# Reading a Lysine-Capped Hydrophobic Groove: A Minibinder against an Oxidoreductase Gamma Subunit

A lysine is the most distinctive residue of this site. It stands on a target helix beside a methionine and two tyrosines, a positive charge at the rim of a largely hydrophobic surface. A binder here has to answer the charge and cover the grease at the same time.

The target is the gamma subunit of a flavodoxin/ferredoxin oxidoreductase, and the binder is a small helical protein of 94 residues. Every shape and every verdict below is computed; nothing has been measured at the bench, and whether any of these designs truly binds is unknown.

Target sequence: MLNEIICAGFGGQGVLTAGKIIMYVAYKAEKKITWFPSYGNEMRGGSANCNVVVSDEKIANPCVKNPDILLGMNSVSVDKYESLMKKNGYMFVNESLVSKDRKYREDINVIRVPVTEIAQNLGNEKAANICMLGAMVKNLDLFTKEEFENGMCEYFENQGKGKFNSKNVEAFEAGYDYE

Starting design: GKLKKEIALKNDPDAKEMLDKVKKLFKLAKEGKKKEAAEKAKKIVKDFLREKKGVTDEEVVEDLADGFAVLVTMGDRGEEAMEDLAVFISEKYN

This is the structural model for those sequences.
């Protein structure tokens, strides 16, 4: 199994953190992993991206050019990466920040979730990234819900931020349970 | 692959030194002191980014240092990814 993932959004949307959580959970599941940030546009206060590769086998190329999975947190990121996605890939779109009228490639799976709005309604606006991770886990067979939740909580414990894990789980489950 | 990474790090002694220091923290993480290993890794990487690479965007400094902090908690299984990240920084902030 090989999954090439791009997490993309604005600076401050936690897309780099989303990628680190995926990497840590994959590590806990005994997968080979890489994590690469992309900061070209961050120097101008713009986009933040990262590349995450999860594999059962040794990873020969840690760079992601044609993702299997895109977490697209805004319209700029979706516009940039849609055409690069592999056929039959999964694109998770933050519907709060991407027009509902946007048309997408017919050969990919598009999952729309208004994660910014959901996080705001929970009183936890900064957790939109975690909400998107919930949607990702629900719609893919990479991880079980329990596996991801446990790994995510451990990730934050290791960073000295475990105090907020009840809110992190709440945001994750809101995305996971979103229809 | 591995030879290309060795050449890149040989040409950037500051990045090589930072990487070697962070790798020594794998032992601390293996002993179950993952939080301590992560905090020490962050300090080493932040100092390197600020002082040796001149990175002034503190969000970038924090994000990259956190990347090494996560990888150090993985021990030897994080080593290859940590090397990849060090090479990325070396090439980006040459």
């Amino acid at each position: 199994m090989l999954n090439e993932i791009i997490c993309a959004g604005f600076g401050g949307q936690g897309v780099l953190t989303a990628g680190k959580i995926i990497m840590y959970v994959a590590y806990k599941a005994e997968k080979k992993i890489t994590w690469f940030p992309s900061y070209g546009n961050e120097m101008r206060g713009g986009s933040a991206n990262c590349n995450v590769v999860v594999s059962d086998e040794k990873i020969a190329n840690p760079c992601v050019k044609n993702p299997d999975i895109l977490l697209g947190m805004n319209s700029v990121s979706v516009d940039k990466y849609e055409s690069l996605m592999k056929k039959n890939g999964y694109m998770f779109v933050n519907e709060s920040l991407v027009s509902k009228d946007r048309k997408y490639r017919e050969d990919i799976n598009v999952i729309r979730v208004p994660v910014t709005e959901i996080a705001q309604n929970l009183g936890n606006e900064k957790a939109a990234n975690i909400c998107m991770l919930g949607a990702m886990v629900k719609n893919l067979d990479l991880f079980t819900k329990e596996e991801f939740e446990n790994g995510m909580c451990e990730y934050f414990e290791n960073q000295g931020k475990g105090k907020f894990n009840s809110k992190n789980v709440e945001a994750f489950e809101a995305g996971y349970d979103y229809e | 692959g591995k030879l290309k990474k060795e050449i890149a790090l040989k040409n950037d002694p500051d990045a090589k030194e930072m990487l070697d220091k962070v790798k020594k923290l794998f032992k601390l993480a293996k002993e179950g002191k993952k939080k301590e290993a992560a905090e020490k890794a962050k300090k080493i990487v932040k100092d390197f980014l600020r002082e040796k690479k001149g990175v002034t965007d503190e969000e970038v400094v924090e994000d990259l240092a956190d990347g090494f902090a996560v990888l150090v908690t993985m021990g030897d299984r994080g080593e290859e990814a940590m090397e990849d990240l060090a090479v990325f920084i070396s090439e980006k902030y040459n």

The lysine is target Lys20. In the starting model, binder residues Asp63 and Asp66, both on helix 4, form salt bridges with it. Further along that helix, Val70, Leu71 and Met74 cover target residues Met23, Tyr24 and Tyr27. Binder helix 5 lies over target Trp35, Phe36 and Pro37, while helix 3 reaches target Asn158 and Gly160. Each mutant below is compared with the incumbent, the best design so far, which at the outset is this one.

## Facing Lys20

One mutant combines two swaps, tyrosine in place of Asp63 and isoleucine in place of Leu85. Together they are predicted to destabilize the complex severely, and the incumbent stays. Asp63 packs against target Leu16 and pairs with Lys20 through both a salt bridge and a backbone hydrogen bond; Leu85, on helix 5, packs on Trp35 and Pro37. In the mutant the model cannot settle either new side chain against the target. Losing the negative charge beside Lys20 may contribute, but the pair cannot be separated.

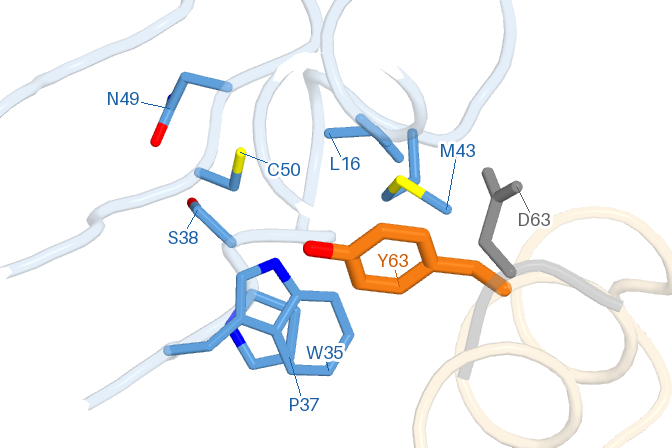
Tyrosine (orange) in place of binder Asp63 (gray), with target residues including Leu16, Trp35 and Pro37 in blue. The close-ups each come from a single predicted structure, whose polar contacts are dashed; only those that persist from model to model count as bonds in the text.

Leucine in place of Asp63 tests that position alone. Predicted binding is weaker, a clear loss though not a collapse, so the incumbent is kept. The aspartate's contacts with Leu16 and Lys20 give way to a leucine whose placement is uncertain. A plausible reason is that leucine, being uncharged, cannot answer the lysine.

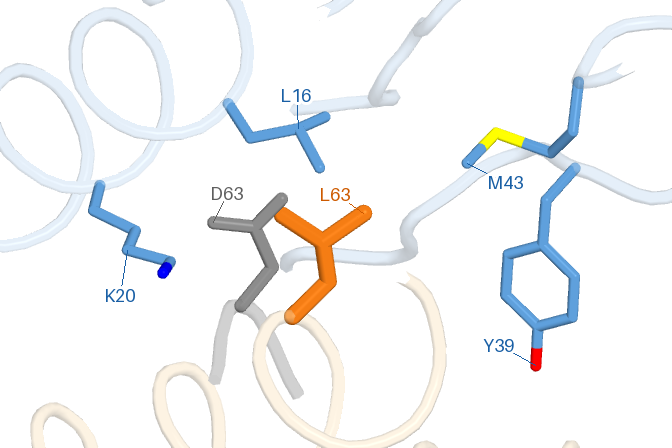
Leucine in place of binder Asp63, near target Leu16, Lys20, Tyr39 and Met43.

## From the Gln159 Edge to the Met23 Pocket

The next mutant has leucine in place of Lys42 and glutamine in place of Ala69. The combination is predicted to be harmful, and the incumbent stands. Lys42 on helix 3 and Ala69 on helix 4 both only graze target Gln159. Leu42 finds no lasting partner, whereas Gln69 hydrogen-bonds to Gln159, and binder Lys92 gains a hydrogen bond to the backbone of Tyr39. Against this, Lys35 loses Gly160, Glu59 loses its hydrogen bond to the backbone of Gly12, and Val70 loses Lys20. The new polar contacts apparently do not repay those losses.

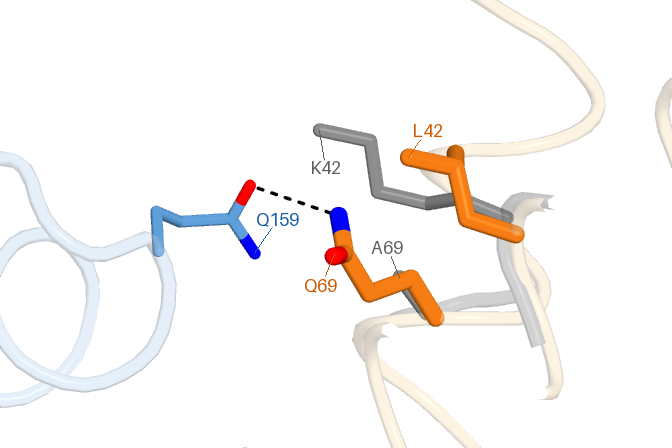
Glutamine in place of binder Ala69 and leucine in place of Lys42, beside target Gln159.

Aspartate in place of Met74 is a single swap on helix 4. It brings a large predicted loss, and the incumbent is unchanged. Met74 packs against Met23, Tyr24, Tyr27 and Ile33 of the target, a thoroughly greasy neighborhood. With aspartate there, the modelled interface loses its definition. The likely reason is that a charged side chain is poorly matched to hydrophobic and aromatic neighbors.

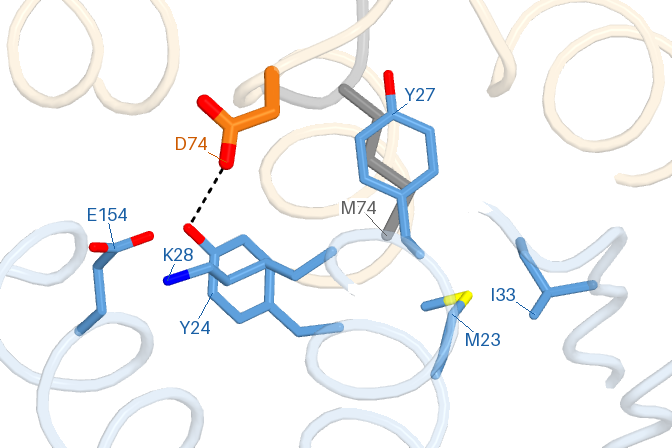
Aspartate in place of binder Met74, among target residues including Met23, Tyr24, Tyr27 and Ile33.

Another double mutant places tyrosine at Lys34 and glutamate at Gly67. Predicted binding is far weaker, and the incumbent remains. Lys34, on helix 3, packs on target Asn158; Gly67, on helix 4, comes only lightly near Lys20 and Trp35. Neither replacement can be placed with assurance. Glutamate's charge might have been expected to suit Lys20, so its added bulk where glycine has no side chain may be the trouble, although the tyrosine could equally be to blame.

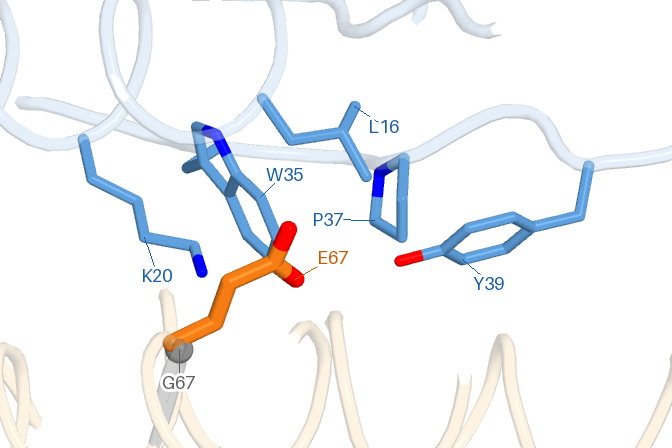
Glutamate in place of binder Gly67, laid onto the earlier design's pose, near target Leu16, Lys20, Trp35, Pro37 and Tyr39.

## Helix 5 over Trp35 and Pro37

Here valine replaces Asp84 and alanine replaces Phe88, both on helix 5. The pair is predicted to be harmless: the mutant ranks level with the incumbent, which is retained. Asp84 packs on target Phe36, while Val84 turns to Pro62. Phe88 packs on Phe36 and Pro37; the smaller Ala88 keeps only Phe36. This edge seems to tolerate a change of partners, at least when the two swaps come together.

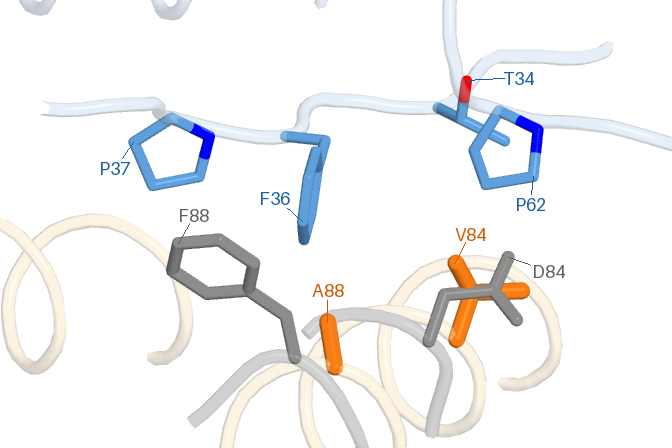
Valine in place of binder Asp84 and alanine in place of Phe88, near target Thr34, Phe36, Pro37 and Pro62.

Phenylalanine in place of Leu64 is now joined by valine in place of Phe88. The complex is predicted to be strongly destabilized, and the incumbent holds. Leu64, on helix 4, packs on target Pro37 and Tyr39, with Phe88 on Phe36 and Pro37. Both new contacts are lost to an unsettled model. Because trimming Phe88 to alanine was tolerated in the preceding mutant, suspicion leans toward the larger ring at 64, but this pair does not prove it.

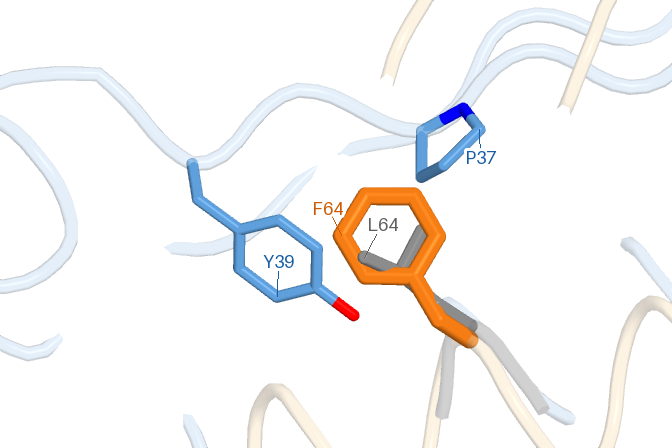
Phenylalanine in place of binder Leu64, facing target Pro37 and Tyr39.

Glutamine in place of Gly67 and isoleucine in place of Leu85 make up the following mutant. A large loss is predicted, leaving the incumbent where it was. Gly67 lies close to Lys20 and Trp35 without firm contact, and Leu85 packs on Trp35 and Pro37; neither substitute takes up a dependable position. As with glutamate, a long side chain replacing glycine may crowd the interface, though the isoleucine may share the blame.

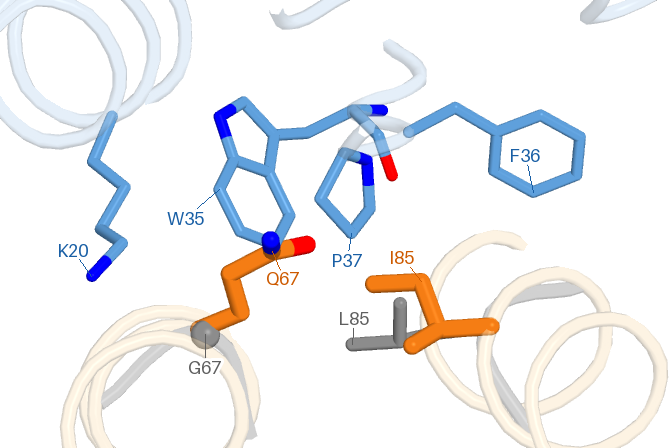
Glutamine in place of binder Gly67 and isoleucine in place of Leu85, laid onto the earlier design's pose, near target Lys20, Trp35, Phe36 and Pro37.

Two more helix 5 swaps are methionine in place of Ala81 and phenylalanine in place of Tyr93. They are predicted to stabilize the complex greatly, and this mutant becomes the incumbent. Ala81 merely brushes target Ile33 and Thr34, but Met81 packs on Met23, Ile33, Thr34 and Trp35. Tyr93 lightly approaches Tyr39, and Phe93 holds no lasting contact. Elsewhere, the backbone of Ala69 hydrogen-bonds to Gln159, Phe88 reaches Tyr39, and Arg77 moves its hydrogen bond from the backbone of Tyr27 to that of Ile33; Asp66 loses its salt bridge with Lys20. Methionine's larger hydrophobic surface is a reasonable explanation, though the swaps were not tested apart.

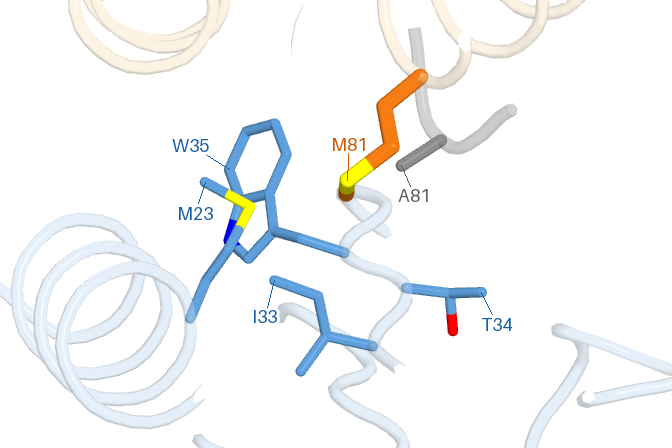
Methionine in place of binder Ala81, against target Met23, Ile33, Thr34 and Trp35.

Phenylalanine in place of Leu85 is tried alone on the new incumbent. It is predicted to make no real difference, so the incumbent is not replaced. Leu85 now packs on Trp35; Phe85 packs on Trp35, Phe36 and Pro37. The wider contact earns nothing visible, perhaps because leucine's hydrophobic surface already suffices.

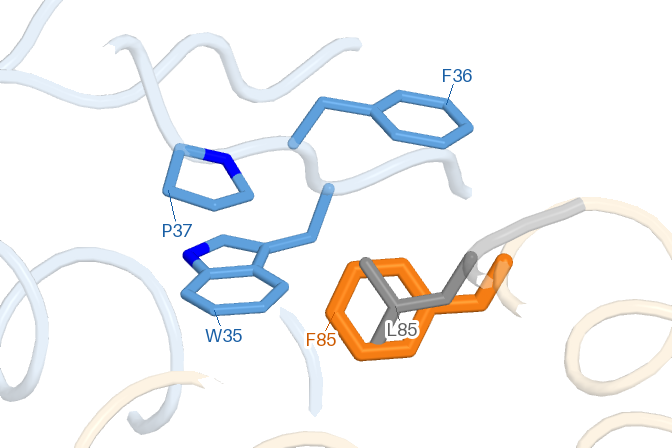
Phenylalanine in place of binder Leu85, over target Trp35, Phe36 and Pro37.

## Helix 4 across the Groove

This mutant has tryptophan in place of Ala69 and arginine in place of Leu71. It is predicted to be very harmful, and the incumbent survives. The backbone of Ala69 hydrogen-bonds to Gln159, and Leu71 packs on Met23. Neither link can be traced reliably afterwards. Tryptophan's bulk or arginine's charge beside a hydrophobic methionine could be responsible; the test does not say which.

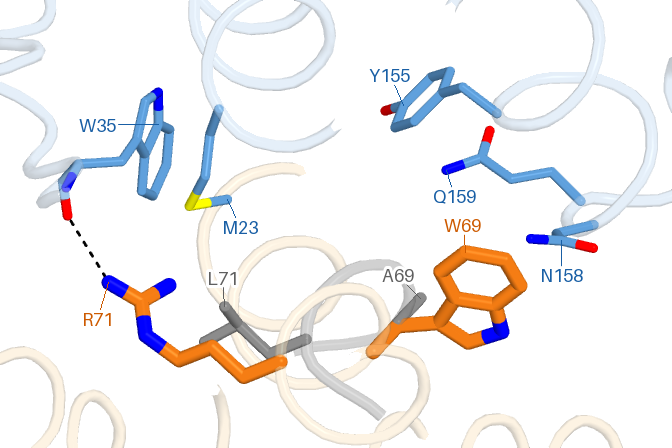
Tryptophan in place of binder Ala69 and arginine in place of Leu71, near target Met23, Trp35, Tyr155, Asn158 and Gln159.

Methionine in place of Asp63 returns to the lysine. A plain loss in binding is predicted, and the incumbent keeps its place. Asp63 packs on Leu16 and its backbone hydrogen-bonds to Lys20. Met63 is clearly placed, touching Leu16 and Pro37, but that hydrogen bond is gone, even as Asp66 regains a salt bridge with Lys20. Like leucine, methionine removes a negative charge near the lysine, which may outweigh its extra hydrophobic contact.

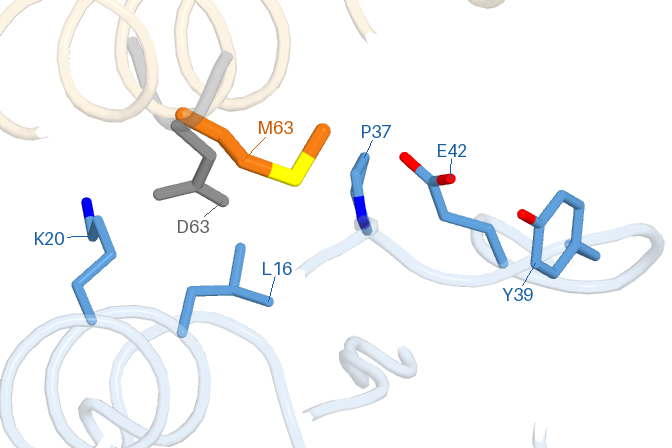
Methionine in place of binder Asp63, near target Leu16, Lys20, Pro37, Tyr39 and Glu42.

Leucine in place of Val60 is paired with alanine in place of Thr73. Predicted binding falls sharply, and the incumbent stays. Val60 packs on Tyr39 and Thr73 on Asn158, at opposite ends of the helix 4 contact. Both swaps look mild, yet the model no longer supports a definite interface. The contacts do not explain so large an effect.

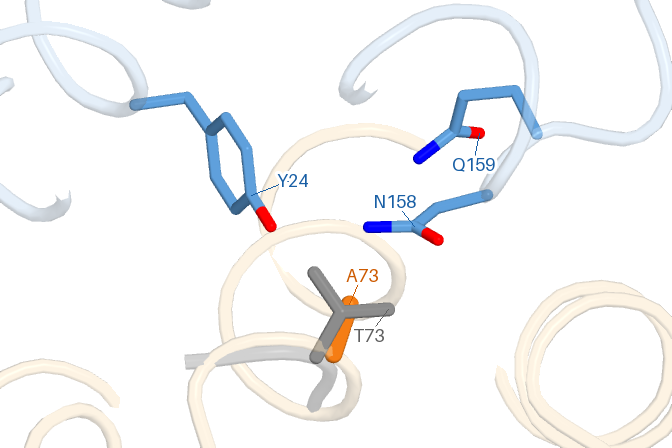
Alanine in place of binder Thr73, near target Tyr24, Asn158 and Gln159.

## The Outer Edges: Gly160 and Tyr39

Proline in place of Lys35 is a single swap on helix 3. It is predicted to be helpful, a clear gain, and the mutant takes over as incumbent. Lys35 forms a salt bridge with target Glu157 and packs on Gly160. Pro35 gives up the charge pairing, keeps Gly160 and adds Asn158, while Val70 loses Tyr24. The contact changes alone do not readily account for the gain.

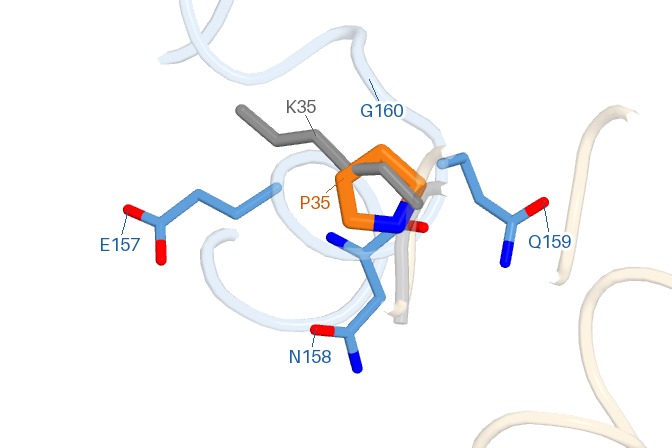
Proline in place of binder Lys35, beside target Glu157, Asn158, Gln159 and Gly160.

Glycine in place of Ala69 and glutamate in place of Phe88 come together. Predicted binding is stronger, again by a clear margin, and this mutant becomes the incumbent. The backbone hydrogen bond from position 69 to Gln159 persists with glycine. Phe88 packs on Phe36 and Pro37; Glu88 instead packs on Tyr39 and hydrogen-bonds to it. Lys42 also gains a hydrogen bond to Gln159, Val70 regains Tyr24, and Phe93 packs on Tyr39. In exchange, Asp63 loses its backbone hydrogen bond to Lys20, Met81 loses Met23, and Leu85 loses Trp35. Polar pairing with Tyr39 may help, but the credit cannot be divided.

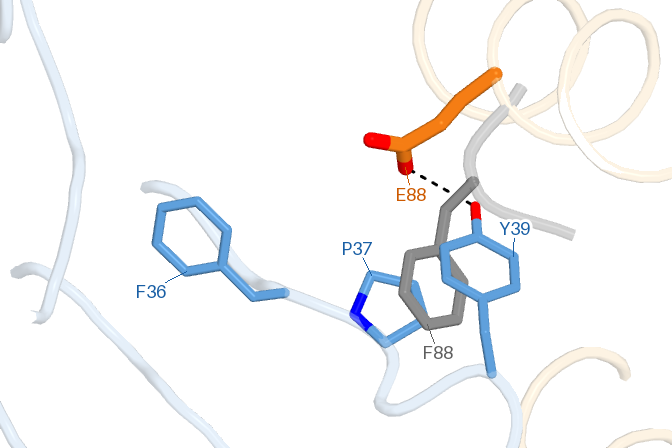
Glutamate in place of binder Phe88, near target Phe36, Pro37 and Tyr39.

## The Pro37 Loop and the Met23 Pocket

Phenylalanine in place of Leu64 appears again, this time with alanine in place of Met74. The mutant is predicted to be much less stable as a complex, and the incumbent is untouched. Leu64 packs on Pro37 and Tyr39; Met74 packs on Met23, Tyr24 and Tyr27, with a backbone hydrogen bond to Tyr27. The model gives no trustworthy position for either replacement. Alanine may be too small to fill methionine's place, but the ring at 64 is a second candidate.

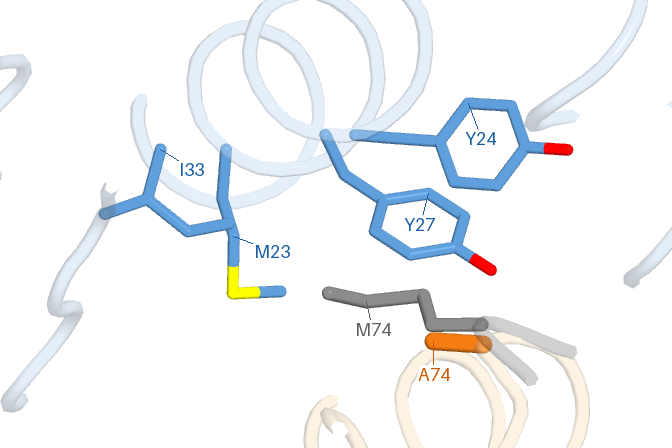
Alanine in place of binder Met74, near target Met23, Tyr24, Tyr27 and Ile33.

The overall best is therefore the mutant with Gly69 and Glu88, which also carries Pro35, Met81 and Phe93. It is predicted to bind far better than the starting design.

Final design: GKLKKEIALKNDPDAKEMLDKVKKLFKLAKEGKKPEAAEKAKKIVKDFLREKKGVTDEEVVEDLADGFGVLVTMGDRGEEMMEDLAVEISEKFN

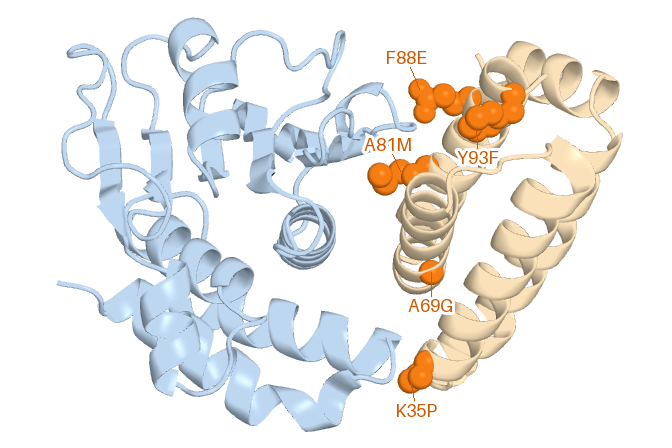
The whole final complex, with the target in pale blue, the binder in pale orange, and the side chains that differ from the start as orange spheres.

## What This Target Wants from a Binder

The predictions favor an acidic residue at binder position 63, facing Lys20: leucine and methionine each cost binding on their own. Asp66 adds a second negative charge nearby, though it was never varied.

The groove of Met23, Tyr24 and Tyr27 favors hydrophobic side chains from helix 4. Met74 is the clearest case, since aspartate there is very harmful alone; alanine also fails, but in company. Val70 and Leu71 cover the same groove, and arginine at 71 appears only in a failed pair. Methionine at 81 offers more hydrophobic cover toward Ile33 and Trp35, and arrives with a large predicted gain shared with Phe93.

Around Pro37 and Tyr39, Leu64 and Val60 are best left alone, although their replacements were tested only in pairs. Position 85 accepts leucine or phenylalanine; isoleucine appears only in failed pairs. Position 88 is more adaptable, with glutamate toward Tyr39 part of the best design.

Near Gln159, position 69 seems to favor a small residue whose backbone can hydrogen-bond, while glutamine and tryptophan both sit in losing pairs. Proline at 35 helps by itself, for reasons the contacts leave open. Gly67 is probably best kept, as both long polar replacements belong to failed pairs.

In short, the predictions favor negative charge at the lysine, hydrophobic bulk in the groove, and small residues where the helix runs close. They warn against charge among the tyrosines.